Engineer: What is the target?

Analyst: It is a putative transcriptional regulator, possibly just one domain of it, and the binder is a nanobody. The site is mostly helical, with both hydrophobic and polar side chains. Every structure here is computed, and every verdict on binding is a prediction from a modelled interface, with nothing measured.

Engineer: Here is the target sequence: MGSYFVYDQIKKEELIRSLTDQLTVLRTKAEVSQEQLALVIGISRQTYSTIETKKKQMSWQIYMALILYFNSNEKTKKLLHTIVEVPDGIKD

And the starting nanobody, numbered sequentially along its chain: EVQLVESGGGLVQAGGSLRLSCAASGSSINVEVMGWYRQAPGKQRVVVASILSSGTSSYSNSVKGRFTISRDNAKNTVYLQMNSLKPEDTAVYYCWLFDRSDNVYWGQGTQVTVSS

The two are predicted to dock like this:
Amino acid sequence: MGSYFVYDQIKKEELIRSLTDQLTVLRTKAEVSQEQLALVIGISRQTYSTIETKKKQMSWQIYMALILYFNSNEKTKKLLHTIVEVPDGIKD
Amino acid sequence: EVQLVESGGGLVQAGGSLRLSCAASGSSINVEVMGWYRQAPGKQRVVVASILSSGTSSYSNSVKGRFTISRDNAKNTVYLQMNSLKPEDTAVYYCWLFDRSDNVYWGQGTQVTVSS
Repeated sequence: MGSYFVYDQIKKEELIRSLTDQLTVLRTKAEVSQEQLALVIGISRQTYSTIETKKKQMSWQIYMALILYFNSNEKTKKLLHTIVEVPDGIKD
Repeated sequence: EVQLVESGGGLVQAGGSLRLSCAASGSSINVEVMGWYRQAPGKQRVVVASILSSGTSSYSNSVKGRFTISRDNAKNTVYLQMNSLKPEDTAVYYCWLFDRSDNVYWGQGTQVTVSS
């Protein structure tokens, strides 16, 4: 089941892991700091740092916000689709 | 135009090491991001590692701690040092790159086979 970003927990964890593994490269390519990106997606810098350093797994809501951000950013859109498994329905 | 030339693949016993190299050439090329992905027969391609010109790097969880990506910006060359190899690492390894205009280029692939 993949309609409207509906996934079972196993698939969500796979998608989250795929993005998490590449966060440092994607954020650096976007030329934003951890503080700047955290502000854009509506979380604290500390929370973002724990996600990027893999101390805590991001929520699905944070995942979707980050996918939206990187897919809407022309500096990172092509890279995102190359190095991260993106959900069905996300187009470059 | 831009050509990617991979080398360093081969057959190795489990626990062994290999070092892959991939050189990018072409007039006036500016390489922003380089990396590696791999594809085993019948499986989806998996991005293994990526590296920016600054040296900032990212790894898939399956290779972290065993593989090291590095680059030589002057030579537009990316390396993948693969240690503690496992049969599960058997795949064709492809290098890829993004230039400053976000054009993507792919290498032809080099076979890595890890015997048990």

Which target residues form the site?

Analyst: One helical stretch supplies Asp21, Gln22, Thr24, Val25, Thr28 and Lys29, and another supplies Lys78, Leu79, Thr82 and Ile83. Lys54 and Glu74 lie in loops. Each round is compared with the parent, the best design so far.

Engineer: The first round is L52P, in CDR2. How does it fare?

Analyst: It underperforms badly in silico. The binder's Leu52 rests against the target's Val25 and Thr28, whereas the proline variant cannot be placed reliably. Proline shortens the hydrophobic reach and constrains the backbone, and either could be responsible.

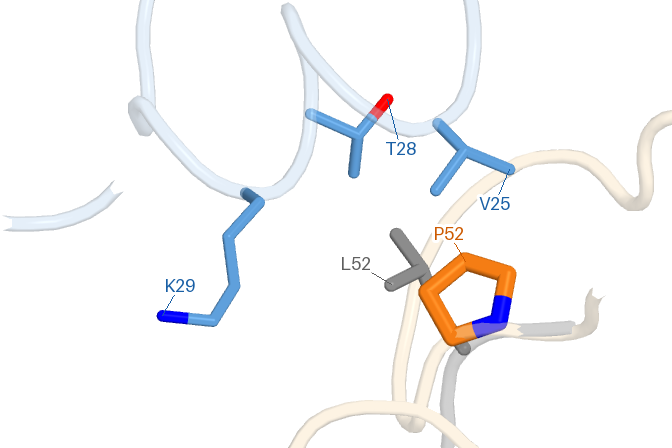
L52P laid onto the parent's pose near target Val25, Thr28 and Lys29, with the old side chain gray, the new one orange and target residues blue. The close-ups each come from a single predicted structure, whose polar contacts are dashed; the text follows the consensus of the predictions, so the two can differ.

Engineer: What about S50W, also in CDR2?

Analyst: That comes out far behind in the prediction. The binder's Ser50 hydrogen-bonds to the target's Gln22, and with tryptophan no dependable binding arrangement emerges. The large ring probably lacks room where a small polar group sat.

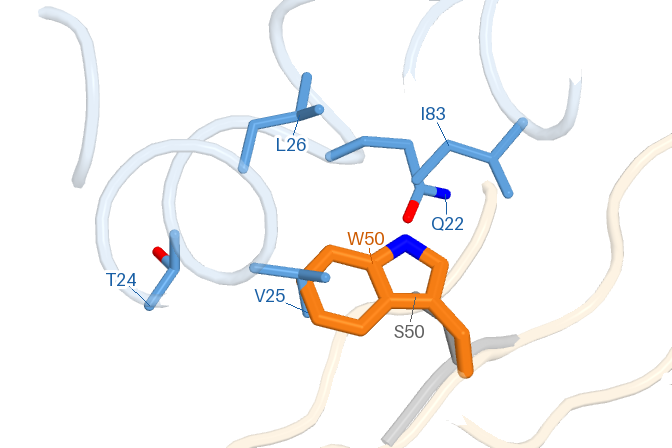
S50W laid onto the parent's pose, with target Gln22, Thr24, Val25, Leu26 and Ile83.

Engineer: And F98Y, in CDR3?

Analyst: The prediction is about level. Both rings lie against the target's Lys78 and Leu79, so the added hydroxyl seems to contribute little. The starting design remains the parent.

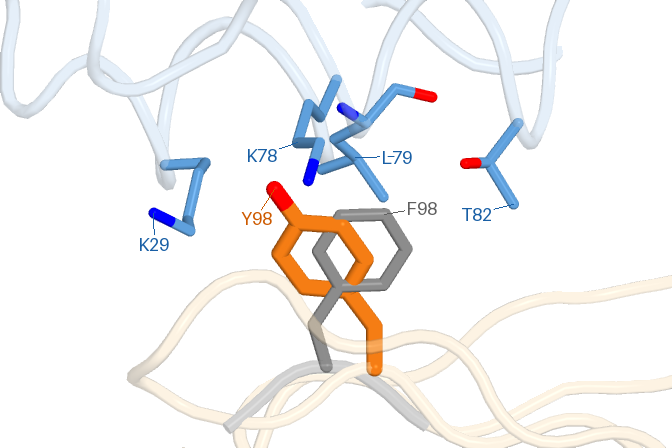
F98Y with target Lys29, Lys78, Leu79 and Thr82.

Engineer: What does S57V do in CDR2?

Analyst: It makes no real difference in silico. The binder's Ser57 only grazes the target's Val25, and valine grazes Thr24 and Val25. A more hydrophobic side chain probably gains little when so little of it meets the target.

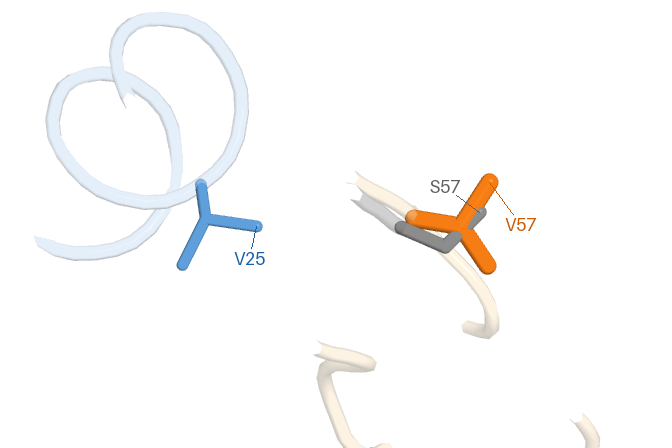
S57V with target Val25.

Engineer: How about Y59N, further along CDR2?

Analyst: It ties with the parent in the prediction. Tyrosine and asparagine both make only glancing contact with the target's Asp21 and Lys54, which suggests the ring is dispensable.

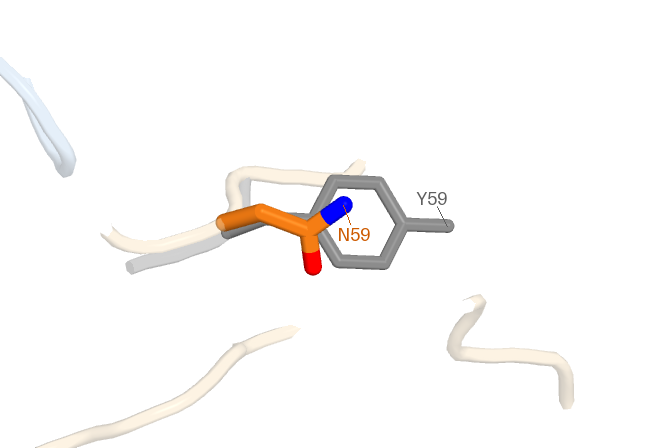
Y59N, with no target residue close enough to be drawn.

Engineer: And Y59F, which removes only the hydroxyl?

Analyst: The computed result is essentially unchanged. A backbone hydrogen bond to the target's Lys54 appears in place of the glancing contacts, but brings no evident benefit.

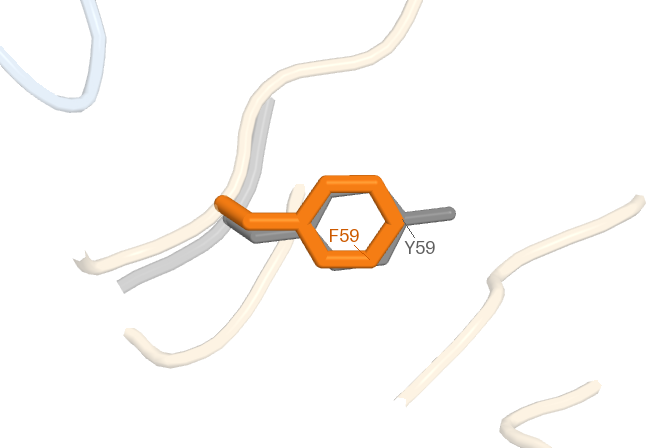
Y59F, with no target residue near enough to show.

Engineer: What happens with a positive charge there, Y59R?

Analyst: It too performs on a par in silico, again with a backbone hydrogen bond to the target's Lys54. Aromatic, polar and charged residues all do alike, so this side chain probably matters little to the interface. None of these mutations is kept.

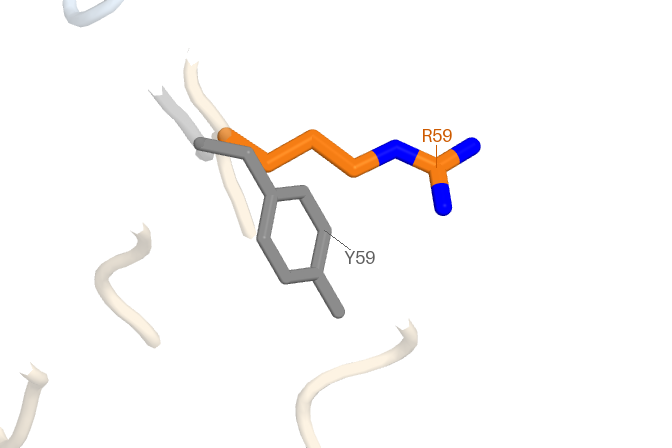
Y59R, with no target residue within drawing range.

Engineer: How does S50D compare?

Analyst: It outperforms the parent in silico and takes its place. Aspartate keeps serine's hydrogen bond to the target's Gln22, and the binder's framework Tyr37 gains one to the backbone of the target's Thr82. A compact carboxylate is a good partner for a glutamine amide and may seat the nanobody better, where tryptophan was probably too bulky.

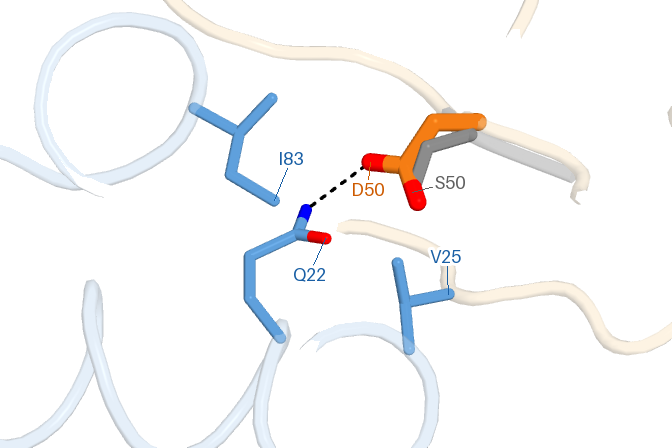
S50D with target Gln22, Val25 and Ile83.

Engineer: With Asp50 in place, what does D102T do in CDR3?

Analyst: It comes out behind in the prediction. In this parent, the binder's Asp102 sits against the target's Lys78, while threonine only brushes Glu74 and Lys78. Its short side chain, branched close to the backbone, may not reach the lysine as well.

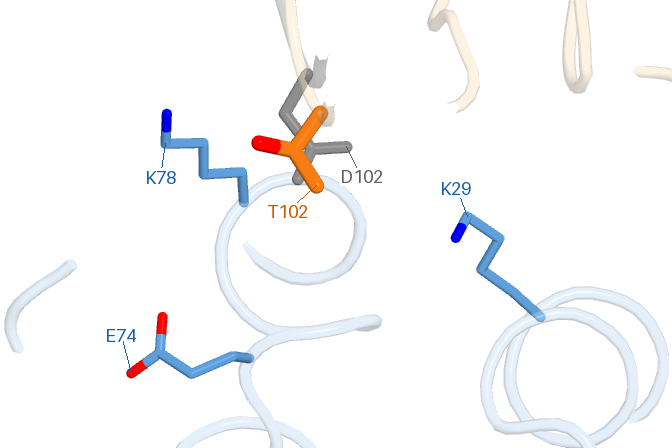
D102T with target Lys29, Glu74 and Lys78.

Engineer: And D102Q?

Analyst: That draws level in silico. Glutamine preserves the contact with the target's Lys78 without carrying a charge, so polarity and reach may be enough. Aspartate stays.

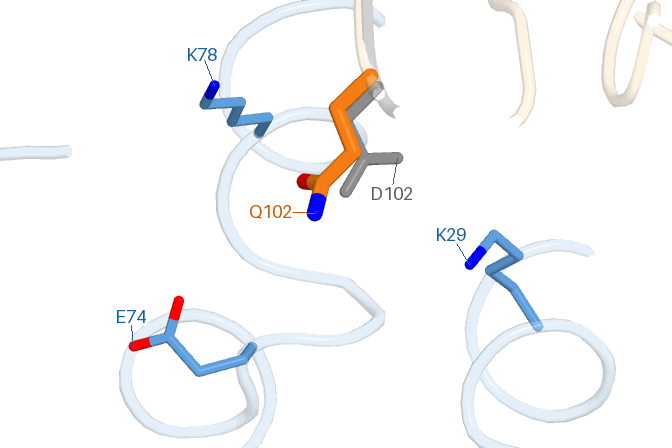
D102Q with target Lys29, Glu74 and Lys78.

Engineer: What about D102L?

Analyst: It falls far behind in the prediction. Where aspartate met the target's Lys78, leucine leaves the placement of the whole binder uncertain. The two have similar shapes, so the likely problem is a purely hydrophobic group among charged target residues.

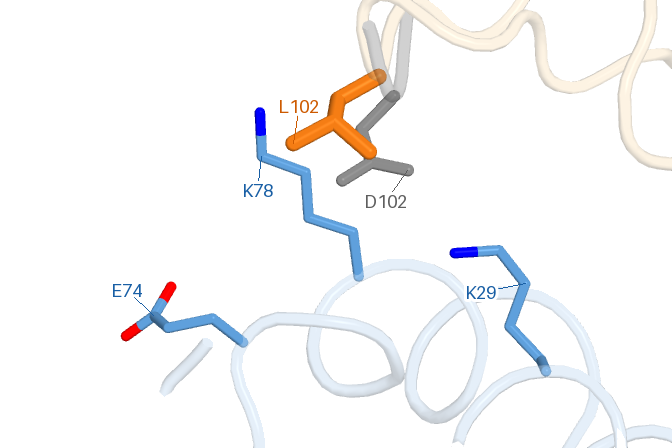
D102L laid onto the parent's pose, with target Lys29, Glu74 and Lys78.

Engineer: What comes of W96Y, at the base of CDR3?

Analyst: This mutation underperforms in silico. The binder's Trp96 spans the target's Leu79, Thr82 and Ile83, but tyrosine reaches only Ile83. The binder's Tyr59 gains a backbone hydrogen bond to the target's Lys54, which does not make up the difference. This largely hydrophobic patch seems to need the broader ring.

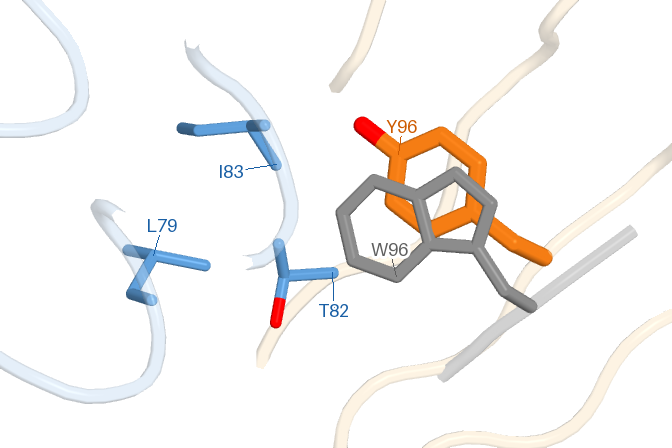
W96Y with target Leu79, Thr82 and Ile83.

Engineer: How does F98L fare?

Analyst: It comes out far ahead in the prediction and becomes the parent. Here the binder's Phe98 touches the target's Lys78, Leu79 and Thr82, and leucine keeps Lys78 and Leu79 but gives up Thr82. Elsewhere, the binder's Asp50 now meets the target's Ile83, and its Val104 meets Lys78. Removing the rigid ring plausibly lets the surrounding surfaces settle closer together.

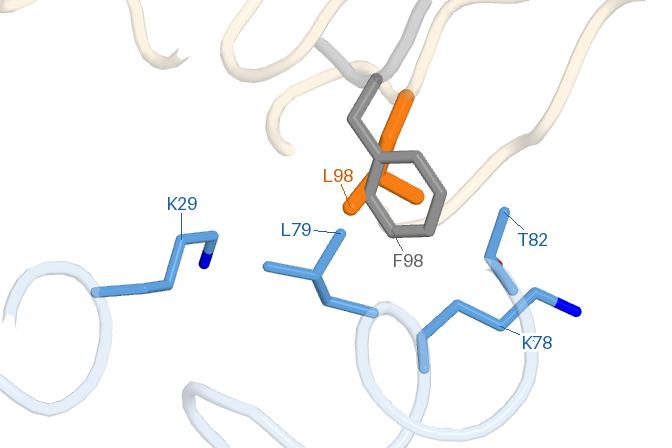
F98L with target Lys29, Lys78, Leu79 and Thr82.

Engineer: And S58A, in CDR2?

Analyst: It outperforms the parent in silico, so it is carried forward with Asp50 and Leu98. The binder's Ser58 hydrogen-bonds to the backbone of the target's Asp21 and nestles against Gln22 and Val25. Alanine loses the bond and keeps the packing. The contacts alone don't explain the gain, though a methyl group may suit the surface beside Val25 better than a hydroxyl.

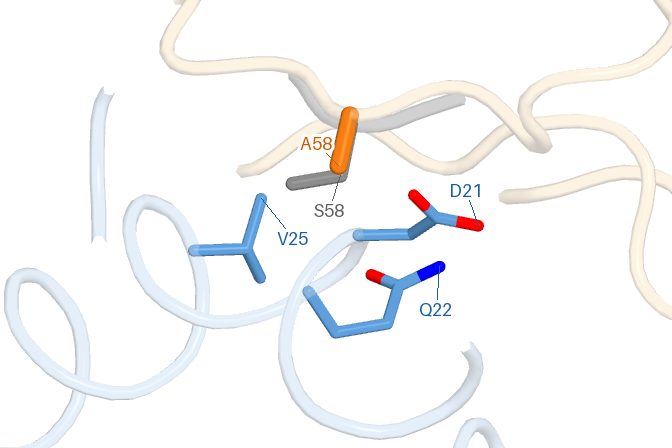
S58A with target Asp21, Gln22 and Val25.

Engineer: What does L98Q do to that design?

Analyst: The prediction shows no clear change, so leucine stays. Glutamine trades packing against the target's Lys78 and Leu79 for a hydrogen bond to Lys29. The binder's Tyr37 shifts from bonding with the backbone of the target's Thr82 to bonding and packing with its side chain. The binder's Val47 gains contact with the target's Gln22, while Asp50 loses both Gln22 and Ile83. These changes appear to cancel, so position 98 need not be hydrophobic.

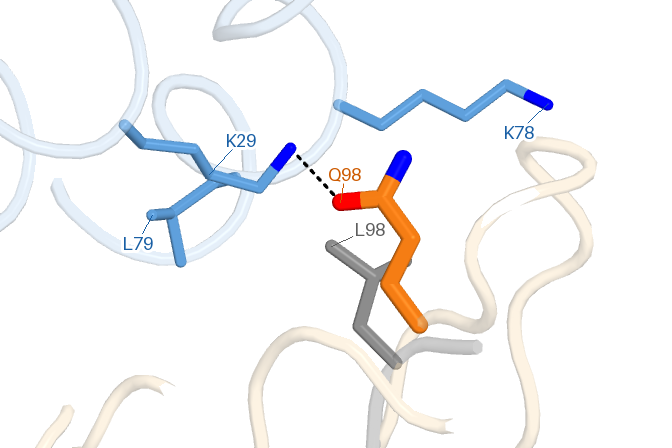
L98Q with target Lys29, Lys78 and Leu79.

Engineer: And L98F, restoring the original residue?

Analyst: It underperforms by a wide margin in silico. Phenylalanine touches the target's Lys78 and Leu79 just as leucine does, but the binder's Val33 and Leu52 lose the target's Lys29, and its Val104 loses Lys78. This fits the idea that a ring here holds neighbouring residues away from the target, while leucine and glutamine leave room.

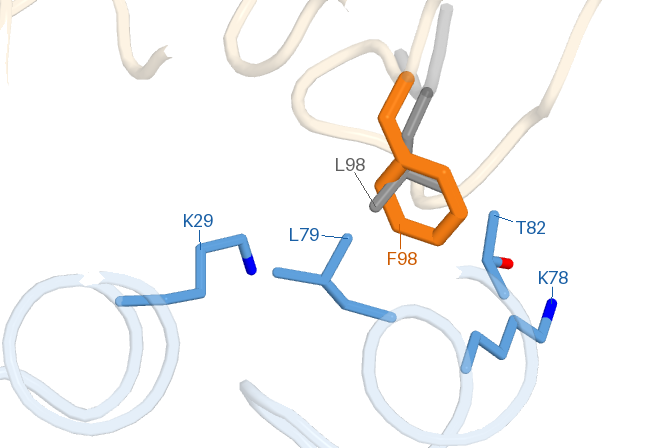
L98F with target Lys29, Lys78, Leu79 and Thr82.

Engineer: Which design is best overall?

Analyst: The one carrying S50D, F98L and S58A. It comes out far ahead of the start in the prediction, and its interface is modelled with confidence.

Its sequence is: EVQLVESGGGLVQAGGSLRLSCAASGSSINVEVMGWYRQAPGKQRVVVADILSSGTSAYSNSVKGRFTISRDNAKNTVYLQMNSLKPEDTAVYYCWLLDRSDNVYWGQGTQVTVSS

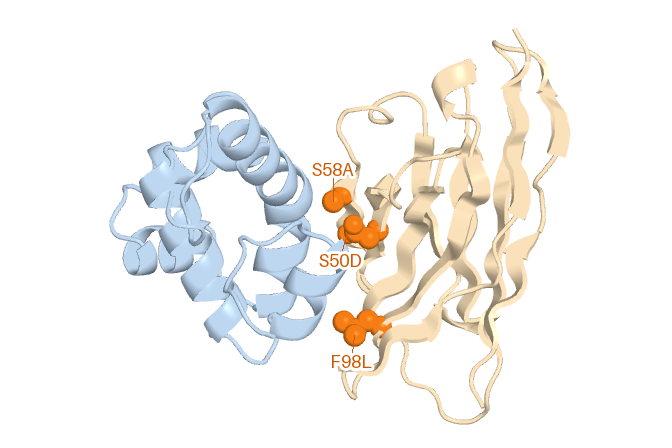
The final complex, with the target pale blue, the binder pale orange and the side chains that differ from the start as orange spheres.

Engineer: So what does this target want from a binder?

Analyst: The predictions favor close packing on both helical stretches. Facing the target's Gln22, Val25 and Thr28, they favor a compact polar aspartate at binder position 50, leucine at 52 and a small alanine at 58. Facing the target's Lys78, Leu79, Thr82 and Ile83, they favor a broad tryptophan at 96, a non-aromatic leucine or glutamine at 98, and a polar aspartate or glutamine at 102. The binder's Val33, Tyr37, Val47, Thr56, Asn61 and Val104 also contribute modelled contacts, but are never varied. Positions 57 and 59 tolerate the substitutions tried without gaining from them.

The predictions argue against tryptophan at 50, proline at 52, a smaller ring at 96, an aromatic ring at 98, and threonine or leucine at 102. Overall, they favor side chains that fit and let their neighbours reach the target, even at the cost of a hydrogen bond or a local contact.